Designing a minibinder against a tail fiber assembly protein

Target, a tail fiber assembly protein from Enterobacterales: MKVIVYIENDNACVMSIAPGIDMSIEDIAARDVPEGCEWVVVDTKSLPSNKLQETWAIVDGTVVVDSAKMNAHLIAQAENKKAELLALFWSSTANWRLDMQLDDISDKDKENLKSWILWRKNVETVDTSSASEKNPAIFPEAPAD

Starting binder: GSVDVETIDKDGTLKVLQMRVVEDNPKYVHLALQDEDGNINIFYSPNKGLSPEEYVKLYLKLV

In silico complex, binder last:
Amino acid sequence: MKVIVYIENDNACVMSIAPGIDMSIEDIAARDVPEGCEWVVVDTKSLPSNKLQETWAIVDGTVVVDSAKMNAHLIAQAENKKAELLALFWSSTANWRLDMQLDDISDKDKENLKSWILWRKNVETVDTSSASEKNPAIFPEAPAD
Amino acid sequence: GSVDVETIDKDGTLKVLQMRVVEDNPKYVHLALQDEDGNINIFYSPNKGLSPEEYVKLYLKLV
């Protein structure tokens, strides 16, 4: 199946054409791809296997994964994961932190809180800005029950 | 000269962000769709006077 791929604001968009249109796909691209955007008509079988269109670029009439865009995606993904894990710390320890402030915490809950605090500090030290395919960001596992 | 459609939540895996009648060619419409990975896909169709949901059901077989 043929599709149009175009780059708008450094992001790849895919245009698929319904059956029964009496214009050629090239005529549709010439009319309806935003002015100034680079575009190609390609078979869907030739598209990159990843489903991350933001990493795609047009090179010599083909659609490929751009390494710089892929690394930027991995950095953003690592940043999102780090933020998610730090939020998990606050939600998982909320009652223990309150009990500690009131000097009304069991020894078991105090040890659990200490384990989570150590884990949070380890999460904070992960360098997301260096994430790449060869060096993915690795986060420590949250403490067990 | 275009008709915009508000974003429609459809079971959380594919969203219709916008539907427009093609300004210089009102025989056609195009839909901007966003998948669960955030990708933007444009669906170009003859104008059948349908709602966005009806186009998605008819062509993309999401039901």
């Amino acid at each position: 199946m043929k599709v149009i791929v175009y780059i708008e604001n450094d992001n790849a968009c895919v245009m698929s054409i319904a059956p029964g249109i009496d214009m050629s796909i090239e005529d549709i691209a010439a009319r309806d791809v935003p002015e100034g955007c680079e575009w190609v008509v390609v078979d869907t079988k030739s598209l990159p296997s990843n489903k991350l269109q933001e990493t795609w670029a047009i090179v010599d009439g083909t659609v490929v994964v751009d390494s710089a865009k892929m690394n930027a995606h991995l950095i953003a993904q690592a940043e999102n994961k780090k933020a998610e894990l730090l939020a998990l710390f606050w939600s998982s320890t909320a009652n223990w932190r309150l009990d500690m402030q009131l000097d009304d915490i069991s020894d078991k809950d105090k040890e659990n809180l200490k384990s989570w605090i150590l884990w949070r500090k380890n999460v904070e030290t992960v360098d997301t800005s260096s994430a790449s395919e060869k060096n993915p960001a690795i986060f420590p596992e949250a403490p067990a029950d | 000269g275009s008709v915009d459609v508000e974003t429609i939540d459809k079971d959380g895996t594919l969203k219709v962000l916008q539907m427009r009648v093609v300004e210089d060619n009102p025989k056609y419409v195009h839909l901007a769709l966003q998948d669960e990975d955030g990708n933007i896909n444009i669906f170009y169709s003859p104008n059948k006077g349908l709602s966005p949901e009806e186009y998605v059901k008819l062509y993309l077989k999401l039901v």

Every structure here, and every gain, loss or lack of change in binding, was computed rather than measured.

Step 1. S45D with Y59V greatly reduced predicted binding relative to the starting design. Binder Ser45, on strand 4, had only grazed target Ala18 and Ile21, while Tyr59, on the binder's helix, had rested against target Ala18 and Pro19. The variant could not be placed reliably. A charge beside nonpolar residues or the loss of the ring might have been responsible.

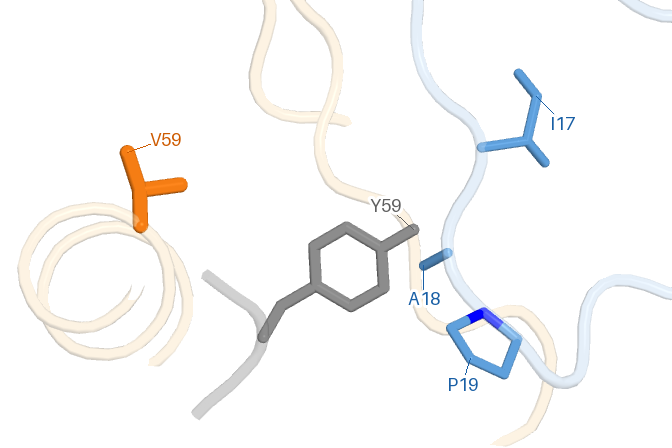
Y59V near target Ile17, Ala18 and Pro19, overlaid on the earlier pose, with the old side chain gray, the new one orange and target residues blue. Here and below, any dashes link polar atoms that lie close in one sampled model; the discussion ignores those that don't recur across predictions.

Step 2. Y44I with Y59V reduced predicted binding. Binder Tyr44, on strand 4, had lain against target Met15, Ile17, Ile21, Met23, Ile28 and Asp32. It had also hydrogen-bonded to Asp32 and paired its backbone with target Ser16 and Ala18. No dependable pose emerged, and the cost could not be divided between the edits.

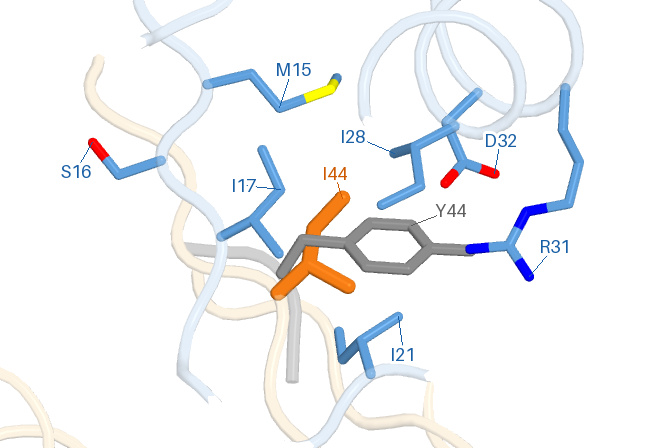
Y44I amid target Met15, Ile17, Ile28 and Asp32.

Step 3. Y28F with Y44T sharply reduced predicted binding and left the pose uncertain. Binder Tyr28, on strand 3, had touched target Ile21 and Met23, and lost only its hydroxyl. Threonine at binder position 44 was the larger change, probably too short to reach as tyrosine had, though it was not tested alone.

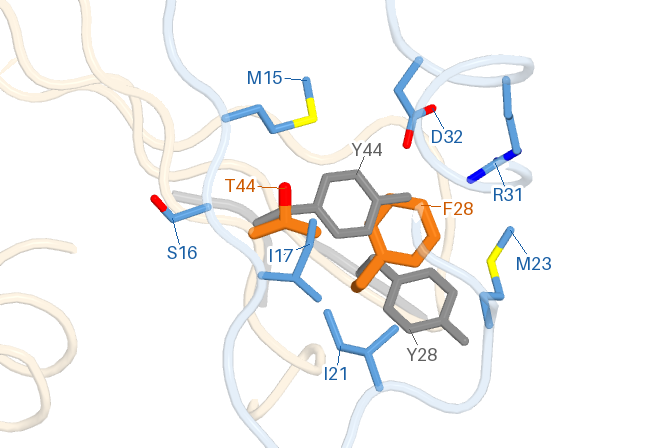
Y44T and Y28F near target Met15, Ile21, Met23 and Asp32.

Step 4. With T7A and I42E, predicted binding was reduced. Binder position 7, on strand 1, had no lasting target contact either way. Binder Ile42, on strand 4, had packed against target Tyr6 and Met15 and formed backbone hydrogen bonds with Val14 and Ser16, the pairing that joins strands into a sheet. The variant adopted another pose, in which Glu42 made only a backbone hydrogen bond to target Asn50.

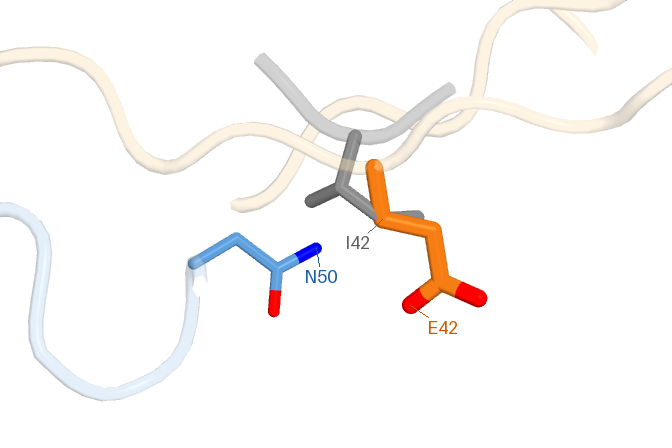
I42E near target Asn50, with the old binder overlaid on the new pose.

Step 5. I42Q with S45D reduced predicted binding heavily, yielding no credible pose. Binder position 42 became polar beside target Tyr6 and Met15, and position 45 became charged beside target Ala18 and Ile21. Both variants containing Asp45 had now fared badly, which cast suspicion on it without isolating it.

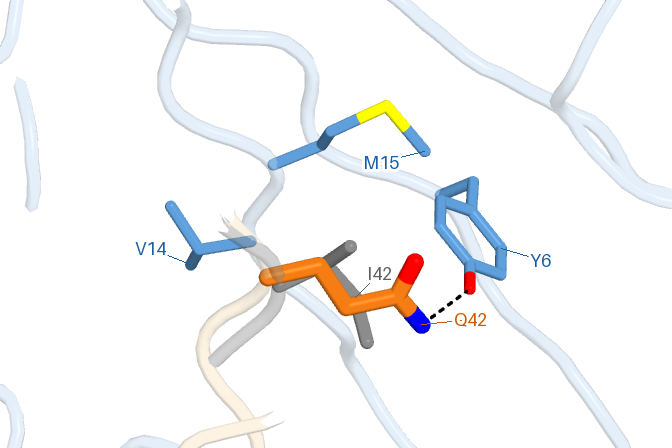
I42Q beside target Tyr6, Val14 and Met15.

Step 6. R20E with I42E brought a large reduction in predicted binding. Binder Arg20, on strand 2, had made no persistent target contact, and binder Ile42 again gave up its nonpolar side chain near target Met15. Together the edits made the binder considerably more negative, but without a reliable pose the cause stayed unclear.

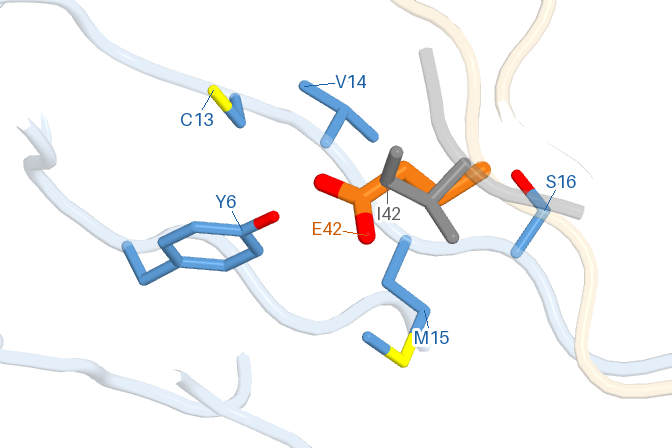
I42E near target Tyr6, Cys13 and Met15, overlaid on the earlier pose.

Step 7. N41F with I42Q improved predicted binding. Binder Gln42 kept the backbone pairing and the contact with target Met15, and added packing on Cys13 and a hydrogen bond to Tyr6. Glutamine can lay its carbon stem against nonpolar groups while its amide bonds to a hydroxyl, which may have helped. Its strand neighbor Phe41 only brushed the target, much as asparagine had. Binder Glu23 and Tyr28 gained contacts with target Arg31, while binder Asp24 lost its bond there and Tyr59 left target Ala18 and Pro19. With both edits, this became the best design so far.

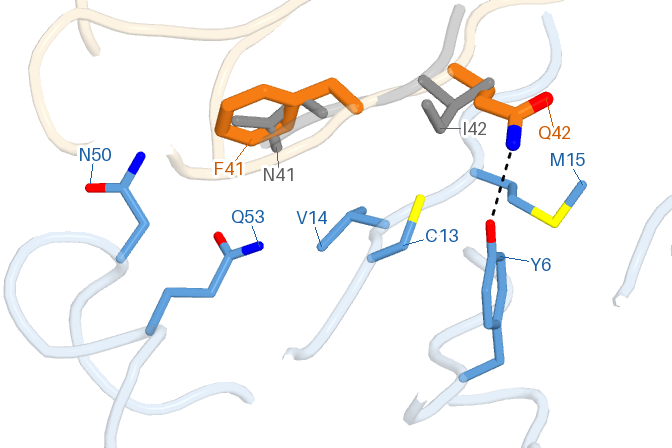
I42Q and N41F near target Tyr6, Cys13, Val14, Met15 and Gln53.

Step 8. N39V with Y44Q left predicted binding far below that of the best design so far. Binder Asn39, on strand 4, had hydrogen-bonded to the backbone of target Asn50, which a valine side chain cannot do. Binder position 44 also lost the ring that had covered target Met15, Ile17 and Ile28. No trustworthy pose remained to show which mattered.

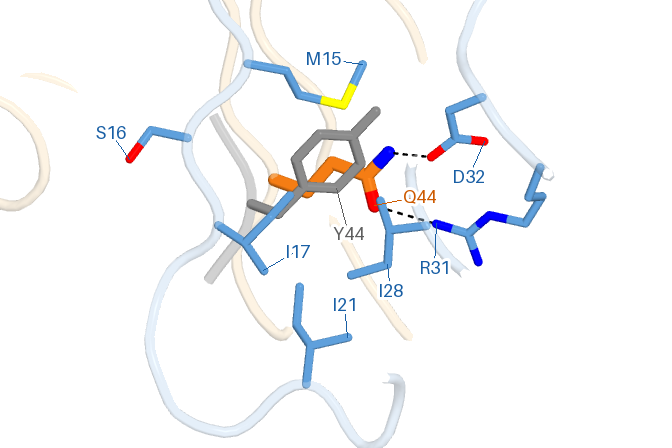
Y44Q among target Met15, Ile17, Ile28 and Asp32.

Step 9. F41L alone greatly reduced predicted binding, and the binder could no longer be placed with confidence. Binder Phe41 had made only glancing contact with target Cys13, Val14 and Gln53, so the contacts did not explain so large a loss.

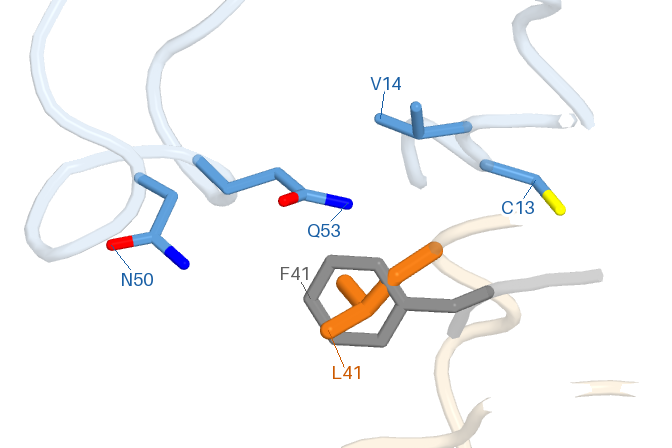
F41L near target Cys13, Val14 and Gln53, overlaid on the earlier pose.

Step 10. Predicted binding was reduced by E23W with I40W. Binder Glu23, on strand 2, had formed a salt bridge with target Arg31, whereas tryptophan merely skimmed Arg31 and Asp32. On strand 4, binder Trp40 kept the backbone pairing with target Val14 but lost isoleucine's packing on Cys13. Neither bulky ring appeared to find a snug place.

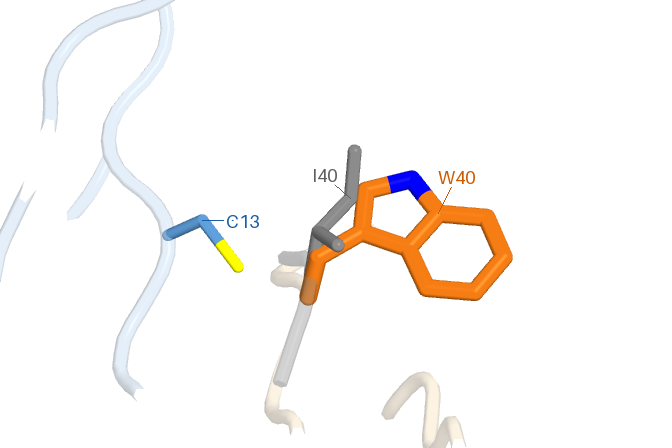
I40W beside target Cys13.

Step 11. D9E improved predicted binding and was carried forward. Binder Asp9, on strand 1, had been in faint contact with target Lys51, and the longer glutamate held no regular contact, so any benefit was presumably indirect. Binder Phe41 settled against target Val14, and binder Leu62 against target Met1 and Ala18, while binder Tyr28 and Val63 lost some packing.

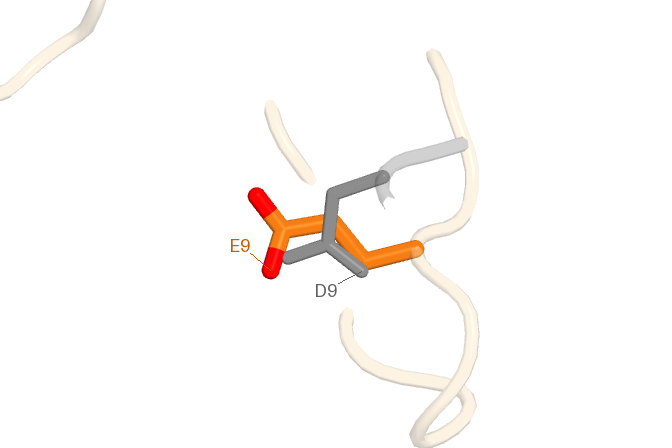
D9E with the old binder overlaid on the new pose and no target residue close enough to draw.

Step 12. E23Y with Y44W reduced predicted binding steeply, with no convincing pose. Binder position 23 lost the charge that had paired with target Arg31. Tryptophan at binder position 44 may also have been too broad for the space by target Met15, Ile17 and Ile28, and it lacked tyrosine's hydroxyl for bonding to Asp32.

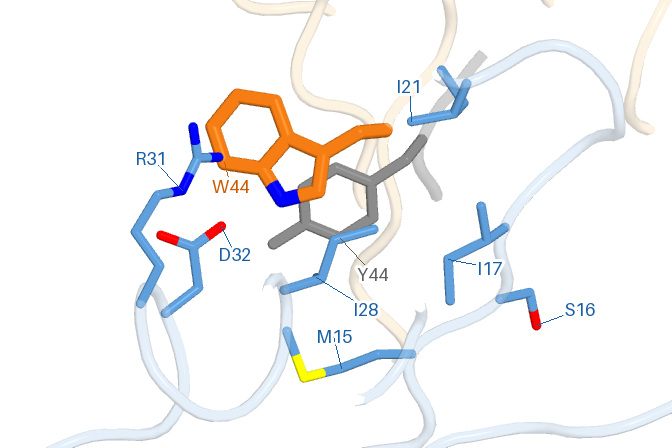
Y44W near target Met15, Ile17, Ile28 and Asp32, overlaid on the earlier pose.

Step 13. H30R with I40K improved predicted binding. Binder His30, on strand 3, had hardly reached target Asp32. Arginine packed against it, formed a salt bridge and hydrogen-bonded to its backbone, despite lying near the like-charged target Arg31. Binder Lys40 kept isoleucine's contacts with target Cys13, Val14 and Gln53, its long stem apparently serving for packing. Binder Asn39 shifted its bonding to the backbone of target Lys51 and Gln53, and binder Gln42 lost its bond to target Tyr6. The new salt bridge was a plausible source of the gain, but the edits were tested, and kept, together.

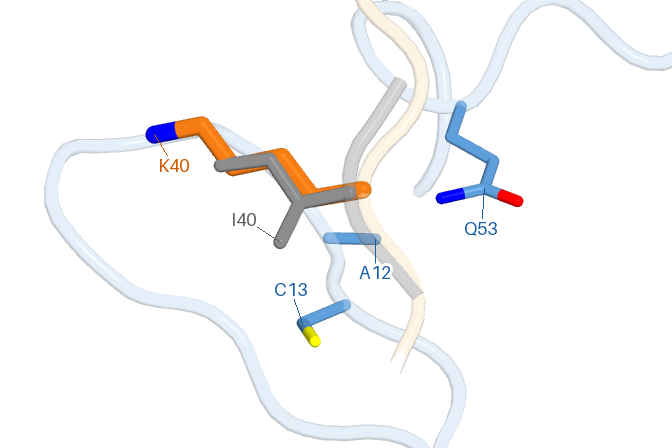
I40K near target Ala12, Cys13 and Gln53.

Step 14. F41I with P46W reduced predicted binding. Binder Phe41 had by now packed on target Gln53, which isoleucine scarcely touched. Binder Pro46, on strand 4, had sat against the target loop at Gly20 and Ile21. Tryptophan gained a hydrogen bond to the backbone of target Pro19 but lost the Ile21 contact, and binder Tyr28 left target Met23. The new bond seemed not to repay these losses.

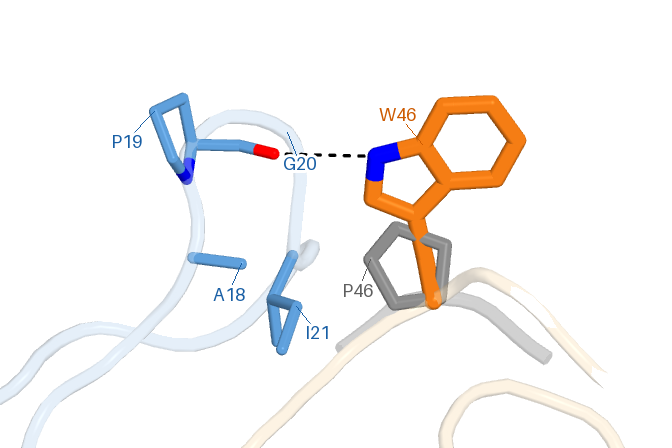
P46W beside target Ala18, Pro19, Gly20 and Ile21.

Step 15. F41N with Q42E left predicted binding essentially unchanged and was not kept. Binder Asn41 replaced packing on target Gln53 with a hydrogen bond. Binder Glu42 retained the backbone pairing and the contact with target Met15. Glutamate, present in the losses of steps 4 and 6, was thus tolerated here, suggesting that its effect depended on the surrounding sequence.

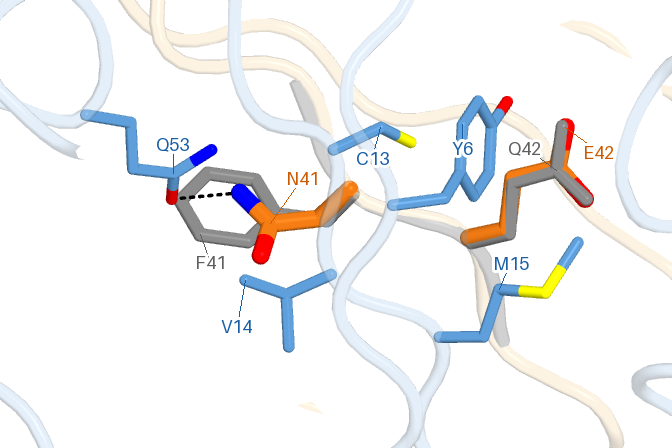
Q42E and F41N near target Tyr6, Val14, Met15 and Gln53.

Step 16. F41N with P46D made no real difference to predicted binding and was set aside. Binder Asn41 again hydrogen-bonded to target Gln53, while binder Asp46 only grazed target Pro19 and Ile21. Proline's packing on this loop appeared dispensable.

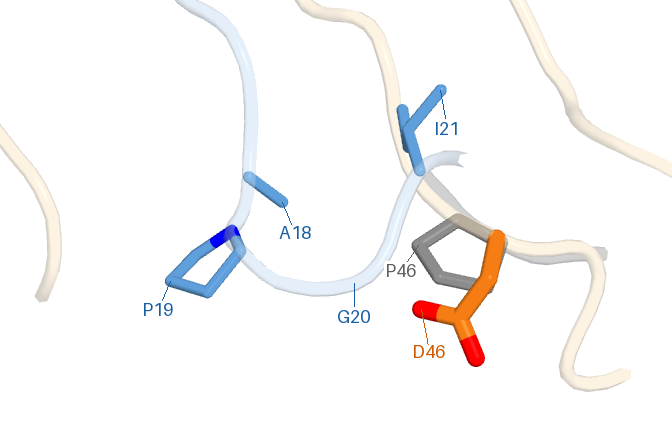
P46D beside target Pro19, Gly20 and Ile21.

Step 17. Predicted binding was about unchanged by Y44E, so tyrosine stayed. Binder Glu44 kept the backbone pairing and packing on target Ile17, but gave up Met15, Ile28 and the bond to Asp32, whose like charge now lay close. It formed a salt bridge with target Arg31, while binder Glu23 lost its own. That pairing may have offset the missing ring, an option unavailable to the uncharged replacements tried in earlier designs.

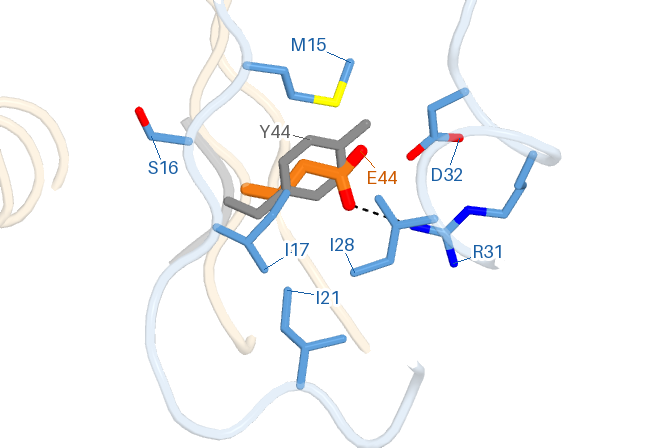
Y44E near target Ile17, Arg31 and Asp32.

Step 18. Y28F with N39G held predicted binding level and was not adopted. Binder Phe28 still packed on target Met23 but could not hydrogen-bond to Arg31. Binder Gly39 lost asparagine's bonds to the backbone of target Lys51 and Gln53, while binder Phe41 regained target Val14. Those hydrogen bonds seemed expendable in this design.

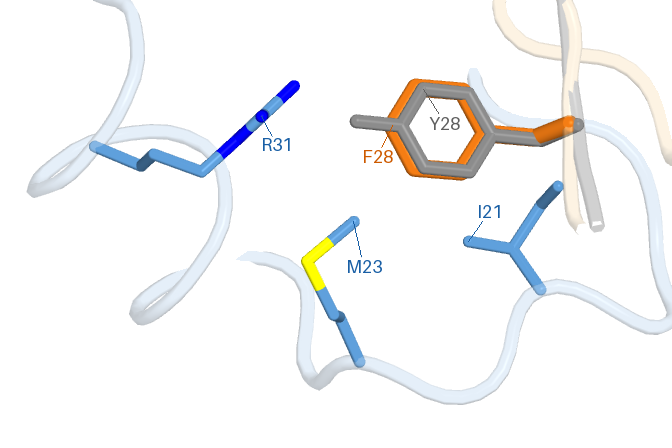
Y28F near target Ile21, Met23 and Arg31.

Step 19. D37Y left predicted binding much the same and was dropped. Binder Asp37, in a loop, had lightly touched target Glu54, and tyrosine found no steady partner, consistent with a position at the fringe of the interface.

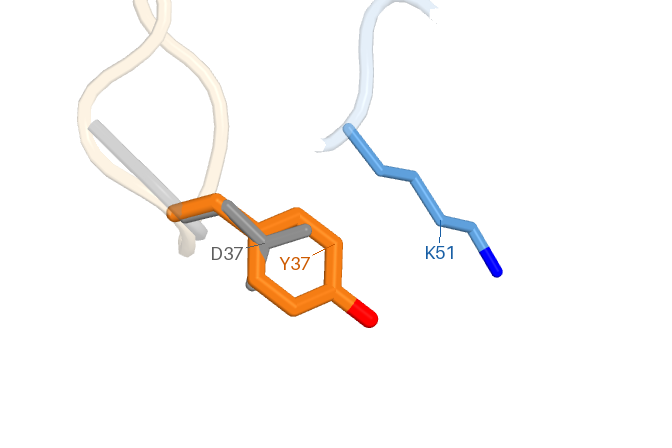
D37Y with target Lys51.

The best design overall came from step 13 and carried D9E, H30R, I40K, N41F and I42Q. Its predicted binding was greatly improved over the start, and its interface was modelled with confidence.

Final binder: GSVDVETIEKDGTLKVLQMRVVEDNPKYVRLALQDEDGNKFQFYSPNKGLSPEEYVKLYLKLV

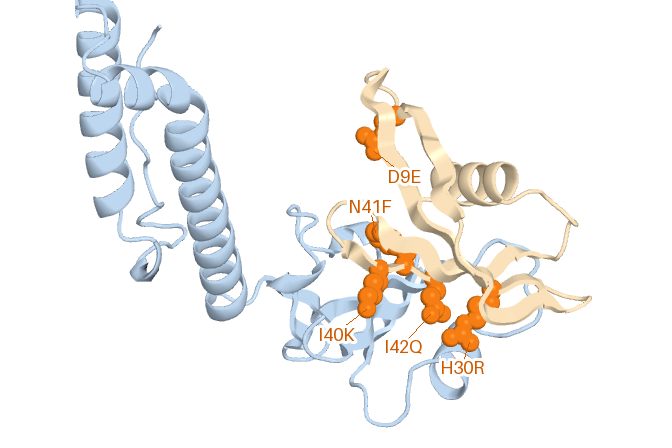
The final complex, with the target pale blue, the binder pale orange and side chains that differ from the start as orange spheres.

The predictions favored a binder strand whose residues 40, 42 and 44 paired through their backbones with target Val14, Ser16 and Ala18. At binder position 40, isoleucine or lysine covered target Cys13. At 42, glutamine lay on target Met15, with glutamate tolerated only in the later design. At 44, tyrosine spanned target Met15, Ile17 and Ile28 and bonded to Asp32, and only glutamate matched it. Around this strand, the predictions favored complementary charges, with binder Glu23 facing target Arg31 and binder Arg30 facing target Asp32. They also favored phenylalanine or asparagine at binder position 41, near target Gln53, and, for unclear reasons, glutamate at 9.

The clearest binder substitution to avoid was leucine at 41. Aromatics at 23, tryptophan at 40 or 46, valine at 39 or 59, isoleucine at 41, uncharged replacements for Tyr44 and aspartate at 45 appeared only in pairs that reduced predicted binding, so they remained suspects rather than proven causes.